An arginine on a β-strand of stage V sporulation protein S from Streptomyces sat at the heart of the modelled site, where residues from all three complementarity-determining regions (CDRs) of a nanobody met it.

Target sequence: MGTDNGNEKVFRVGTNTPTKELGSAIAHAIYDGKDVVIRAVGHGAIGQAGKGIAVAEGHAAKQAVRLKTNFGFFTTTMPDKKEVSGLLMRVGRD

Starting nanobody: QVQLVESGGGSVQAGGSLRLSCAASGSTFLIYIIGWFRQAPGKEREGVAALDTDDGSTYYADSVKGRFTVSLDNAKNTVYLQMNSLKPEDTALYYCAAQTNFSFRVLPPEKYDYWGQGTQVTVSA

All structures and outcomes here came from computational prediction, and none was measured. Numbering is sequential along each chain and follows no antibody scheme.

That arginine, target R12, formed a salt bridge with binder D52 and lay against binder Y32 and F102. CDR3 hydrogen-bonded along the same strand at target E8 to V10, while CDR1 covered target F11 and reached a nearby helix. Each round made replacements in the reference, meaning the best binder so far, and was compared with it.

Round 1 introduced D55R/N101Q. D55 in CDR2 had no steady contact, whereas N101 in CDR3 hydrogen-bonded to the backbone of target E8 and V10 and rested against K9. The variant scored far below the reference and could not be placed reliably on the target. The longer glutamine may have overshot the backbone groups that asparagine reached, although D55R could also have contributed.

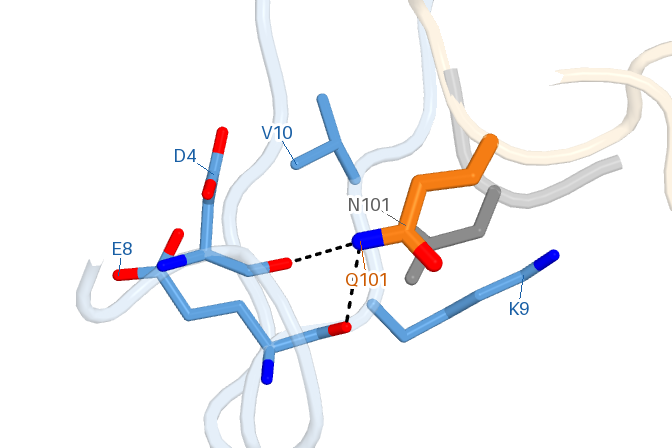
N101Q is shown beside target D4, E8, K9 and V10, with the old side chain gray, the new one orange and target residues blue. Each close-up shows one of several predicted models, with close polar atoms joined by dashes; the text counts only contacts that most of the models share.

Round 2 combined F29V/N101L, changing the same asparagine and a CDR1 phenylalanine that lay across target P18, E21 and L22. The modelled interaction became far weaker, leaving no dependable pose. Leucine has no side-chain hydrogen bonds to offer and valine covers less surface than a ring, so either replacement could have been responsible.

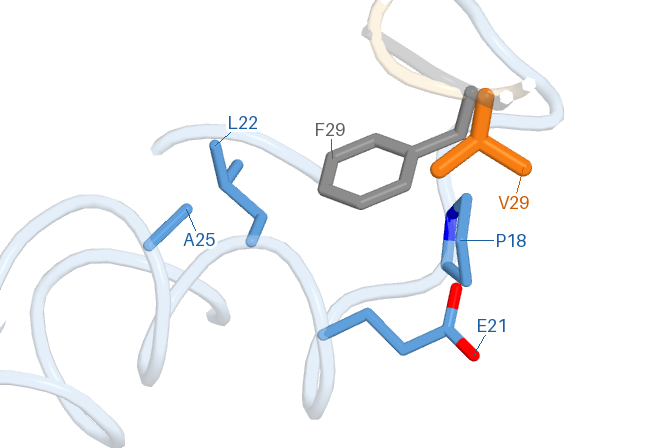
F29V is overlaid on the reference pose near target P18, E21, L22 and A25.

In round 3, Y32E replaced a CDR1 tyrosine that packed against target F11 and R12 and hydrogen-bonded to the R12 backbone. It scored far below the reference, and its position was uncertain. A carboxylate might have paired with the arginine, but that prospect apparently could not make up for the lost aromatic face.

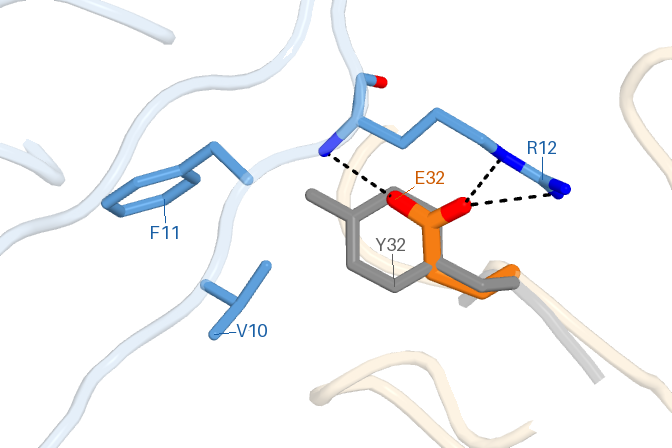
Y32E is shown with target V10, F11 and R12.

Round 4 tested F29V/L30M, altering the ring on the target helix and the leucine against target F11. The modelled interaction was much weaker, with no settled arrangement. Both positions stayed hydrophobic, which suggested that shape mattered at one or both.

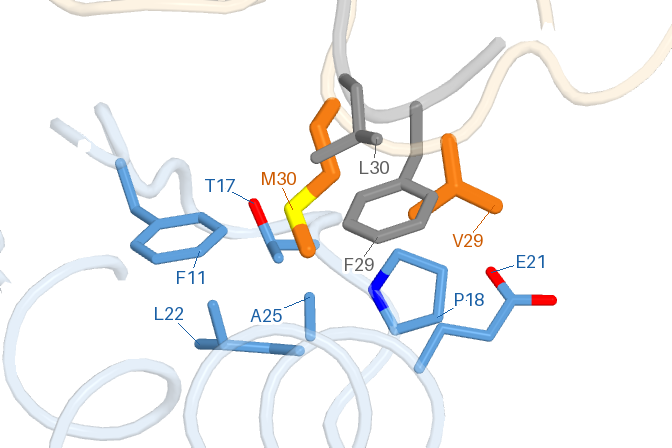
F29V/L30M appears among target F11, T17, P18, E21, L22 and A25.

Round 5 made F29K/F104W. F29 had covered target P18, E21 and L22, and F104 in CDR3 had leaned on target R39 and T76. The pair scored below the reference. No trustworthy pose showed whether lysine reached E21 or tryptophan found room, so the cause stayed unresolved.

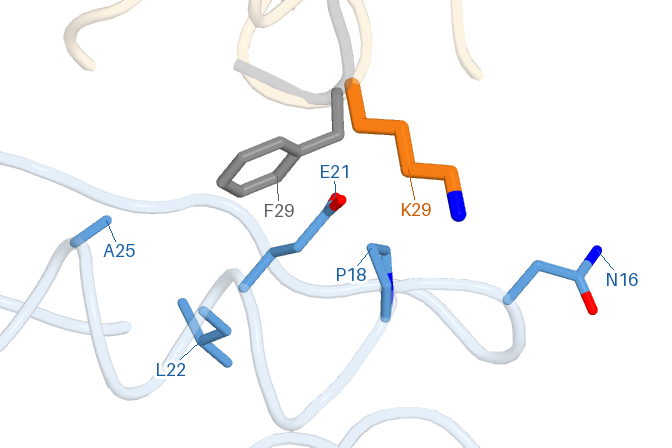
F29K is overlaid on the reference pose near target N16, P18, E21, L22 and A25.

Round 6 returned to the tyrosine on target F11 and R12 with Y32I. The design fell far below the reference and had no reliable placement. Hydrophobicity alone seemed insufficient here, since branched isoleucine offers neither a flat ring nor a hydroxyl.

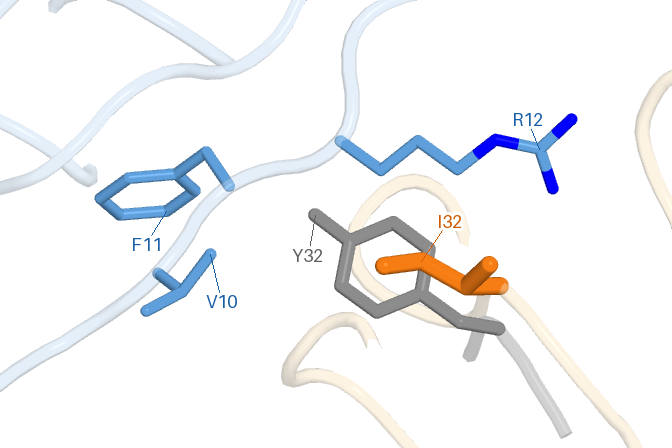
Y32I is shown with target V10, F11 and R12.

In round 7, T100A changed a CDR3 threonine whose backbone hydrogen-bonded to target K9. The modelled interaction grew far weaker, and the pose became uncertain. The contact did not explain this, because alanine has the same backbone. The threonine side chain may have helped hold the loop in shape.

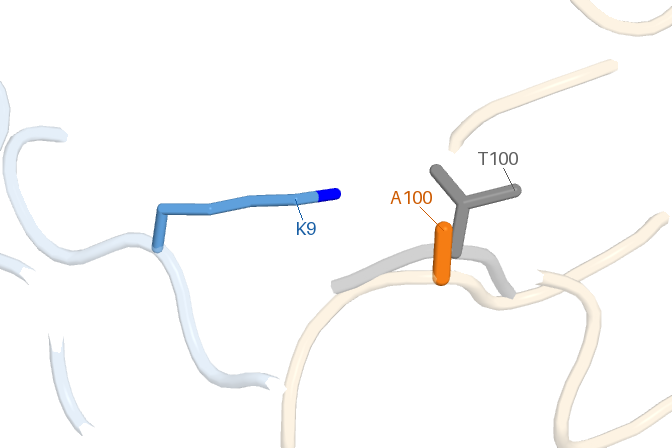
T100A is overlaid on the reference pose beside target K9.

Round 8 placed T100V at the same contact with target K9. This also scored far below the reference, without a dependable pose. Valine nearly matches threonine in shape but has a methyl in place of the hydroxyl, so both replacements pointed to a role for that hydroxyl.

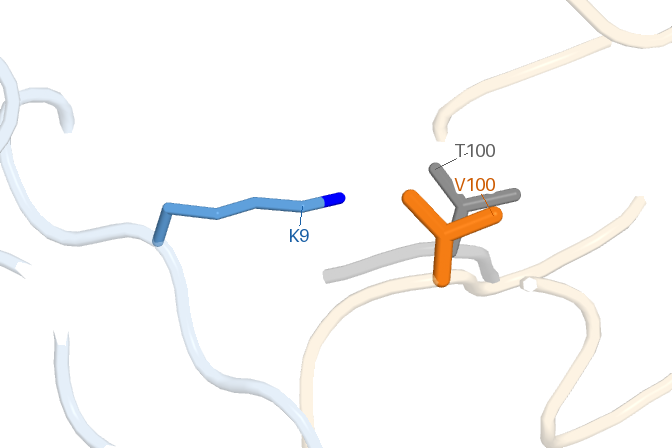
T100V is overlaid on the reference pose beside target K9.

Round 9 tried Y32Q at the tyrosine lying on target F11 and R12. The modelled interaction weakened greatly, and the binder could not be placed with confidence. Acidic, aliphatic and neutral polar side chains had now fared alike, consistent with a need for the tyrosine ring, its hydroxyl or both.

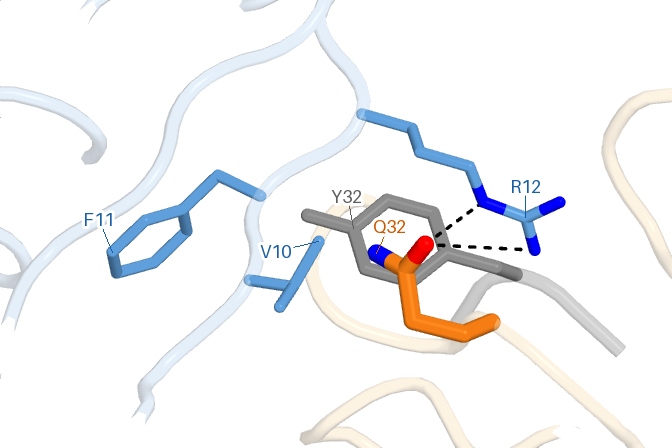
Y32Q is shown with target V10, F11 and R12.

Round 10 applied S57R/F102Y to the still unchanged starting design. S57 in CDR2 had no steady contact, while F102 in CDR3 paired its backbone with that of target V10 and packed against V10 and R12. The variant scored above the reference and took its place. Y102 kept those contacts, reached target R39 and gained a backbone hydrogen bond to target N5. R57 brushed target M78 and P79, and binder F104 lost contact with R39 and T76. Tyrosine plausibly preserved the packing while presenting a polar tip near the arginines, but the two replacements were not tested separately.

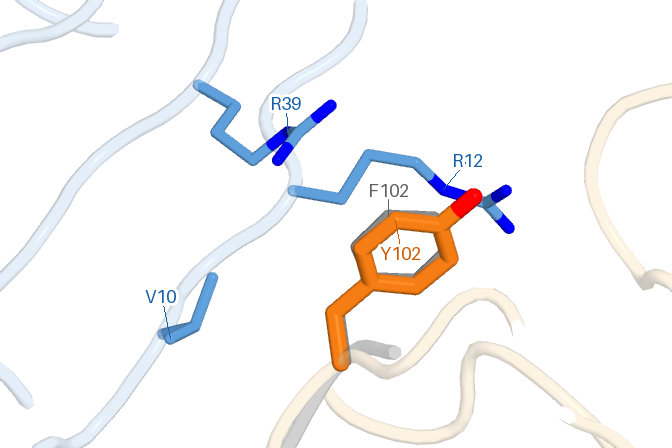
F102Y is shown with target V10, R12 and R39.

In round 11, F29Y added a hydroxyl to the ring that now touched target T17, P18, E21 and L22. The result was a far weaker modelled interaction and no reliable pose. This single replacement suggested a close fit between the target's loop and helix, with little room or no partner for a polar tip.

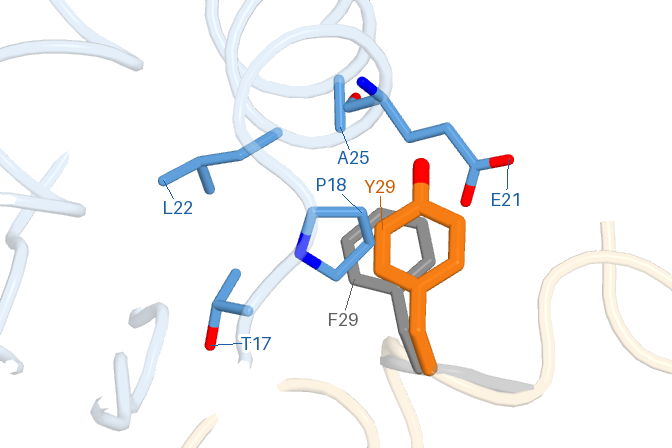
F29Y is overlaid on the reference pose near target T17, P18, E21, L22 and A25.

Round 12 introduced K111N/Y112Q in CDR3. K111 had hydrogen-bonded to the backbone of target D4, and Y112 had only grazed target T3. The design scored about level with the reference and was not carried forward. N111 lightly touched T3 and D4, and Q112 skimmed target M1, suggesting some tolerance in these contacts with the target's N-terminal segment.

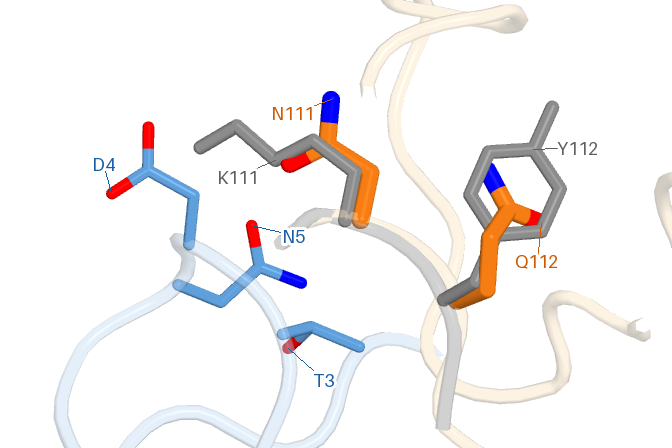
K111N/Y112Q is shown with target T3, D4 and N5.

Round 13 paired F29L/K111Y, replacing the ring on target T17, P18, E21 and L22 and the lysine bonded to target D4. It scored far below the reference, with its placement unresolved. Earlier rounds made loss of the phenylalanine the likelier cause, although a bulky tyrosine at 111 might have been less tolerable than asparagine.

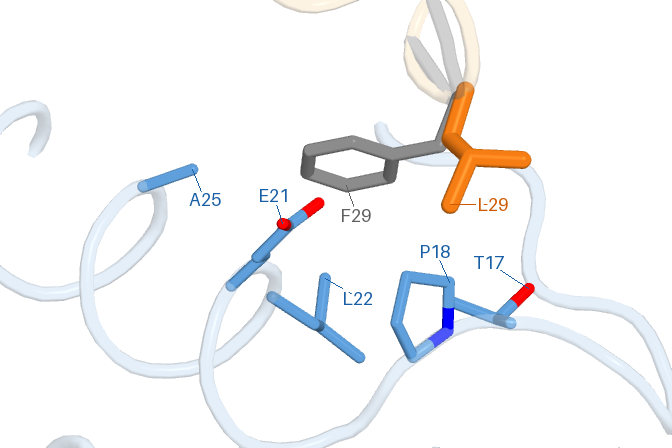
F29L is overlaid on the reference pose near target T17, P18, E21, L22 and A25.

In round 14, F104D replaced a phenylalanine that had lacked steady target contact since round 10. The modelled interaction got stronger, and this design became the reference. D104 made only glancing contact with target R39. Exchanging an idle hydrophobic ring for a negative charge near an arginine may have helped, though no salt bridge was seen.

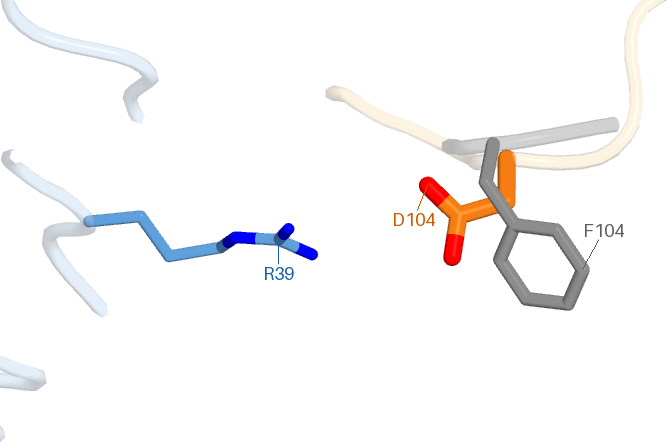
F104D is shown beside target R39.

Round 15 tested F29Y/D113S. F29 rested on target P18, E21 and L22, and D113 in CDR3 lay against target G2 and T3. The variant came out far below the reference and lacked a credible pose. F29Y alone had caused a similarly large drop, so little could be inferred about D113S.

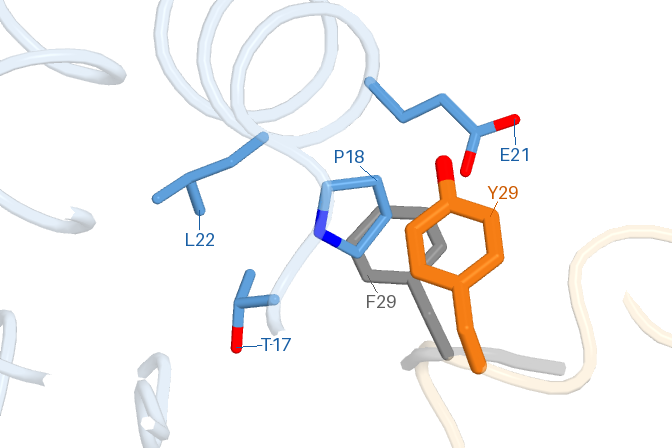
F29Y is overlaid on the reference pose near target T17, P18, E21 and L22.

Round 16 made I33V/E110S. I33 in CDR1 had no steady contact, while E110 in CDR3 packed against target D4 and shared a backbone-to-backbone hydrogen bond with it. The design scored above the reference and replaced it. V33 stayed off the interface, and S110 kept the earlier contacts while adding a hydrogen bond to D4. Binder K111 traded its bond to the D4 backbone for packing and a salt bridge with that residue, and binder N101 stopped packing against target T3. Removing a negative charge beside the aspartate probably helped, although a contribution from I33V could not be excluded.

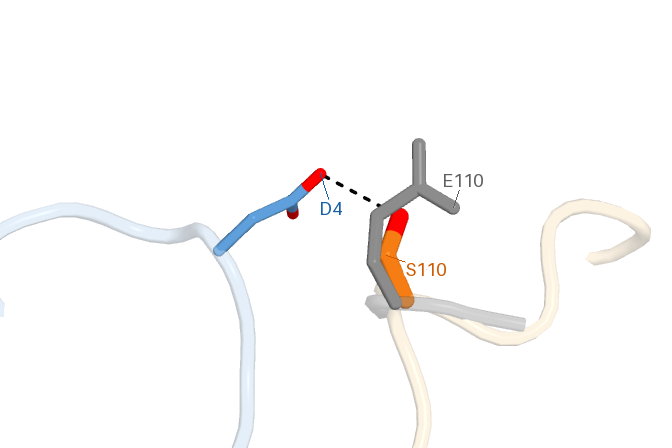
E110S is shown beside target D4.

In round 17, N101E replaced an asparagine that by then hydrogen-bonded to target T3, N5 and the backbone of E8 and V10, and packed against N5 and K9. The modelled interaction became far weaker, with no dependable pose, and the reference was retained. Glutamate is longer and charged, and its side chain cannot donate hydrogen bonds. Together with the glutamine and leucine variants, this suggested that the position needed a short amide.

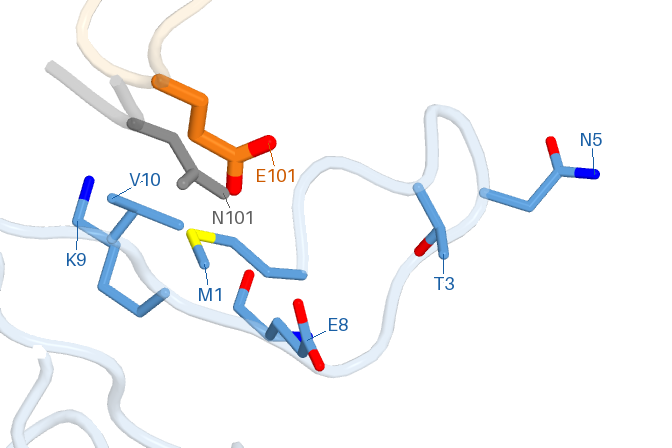
N101E is shown with target M1, T3, N5, E8, K9 and V10.

The best design overall came from round 16 and carried I33V/S57R/F102Y/F104D/E110S. It scored far above the starting nanobody, and its interface was predicted with confidence.

Final nanobody: QVQLVESGGGSVQAGGSLRLSCAASGSTFLIYVIGWFRQAPGKEREGVAALDTDDGRTYYADSVKGRFTVSLDNAKNTVYLQMNSLKPEDTALYYCAAQTNYSDRVLPPSKYDYWGQGTQVTVSA

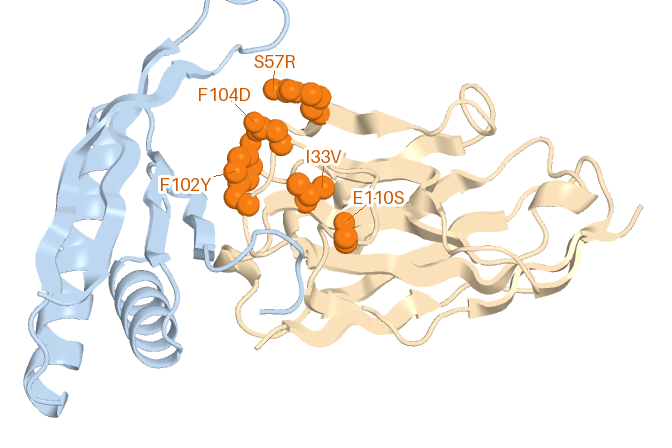
The whole final complex is shown with the target pale blue, the binder pale orange and side chains that differ from the start as orange spheres.

The predictions favored a binder that followed the target strand from E8 to R12 with closely fitted polar groups and covered its side chains with rings. In the binder, this meant threonine at 100 bonded to target K9, asparagine at 101 against the strand backbone, and tyrosine at 32 with an aromatic residue at 102 around target R12. Phenylalanine at 29 suited the patch formed by target P18, E21 and L22. Binder L30 on target F11 and binder D52 paired with R12 completed this core, although neither was changed on its own.

Predicted gains kept that core chemistry and appeared to match nearby charges better. The favored design had tyrosine at 102 and aspartate at 104 near target R39, arginine at 57 against target P79, and a small neutral serine at 110 beside target D4, which paired with binder K111. The clearest changes to avoid were removing the ring at 32, removing the hydroxyl at 100, adding a hydroxyl at 29 and placing glutamate at 101. Every other replacement at 29 or 101 also scored below the reference, though each came with a second edit.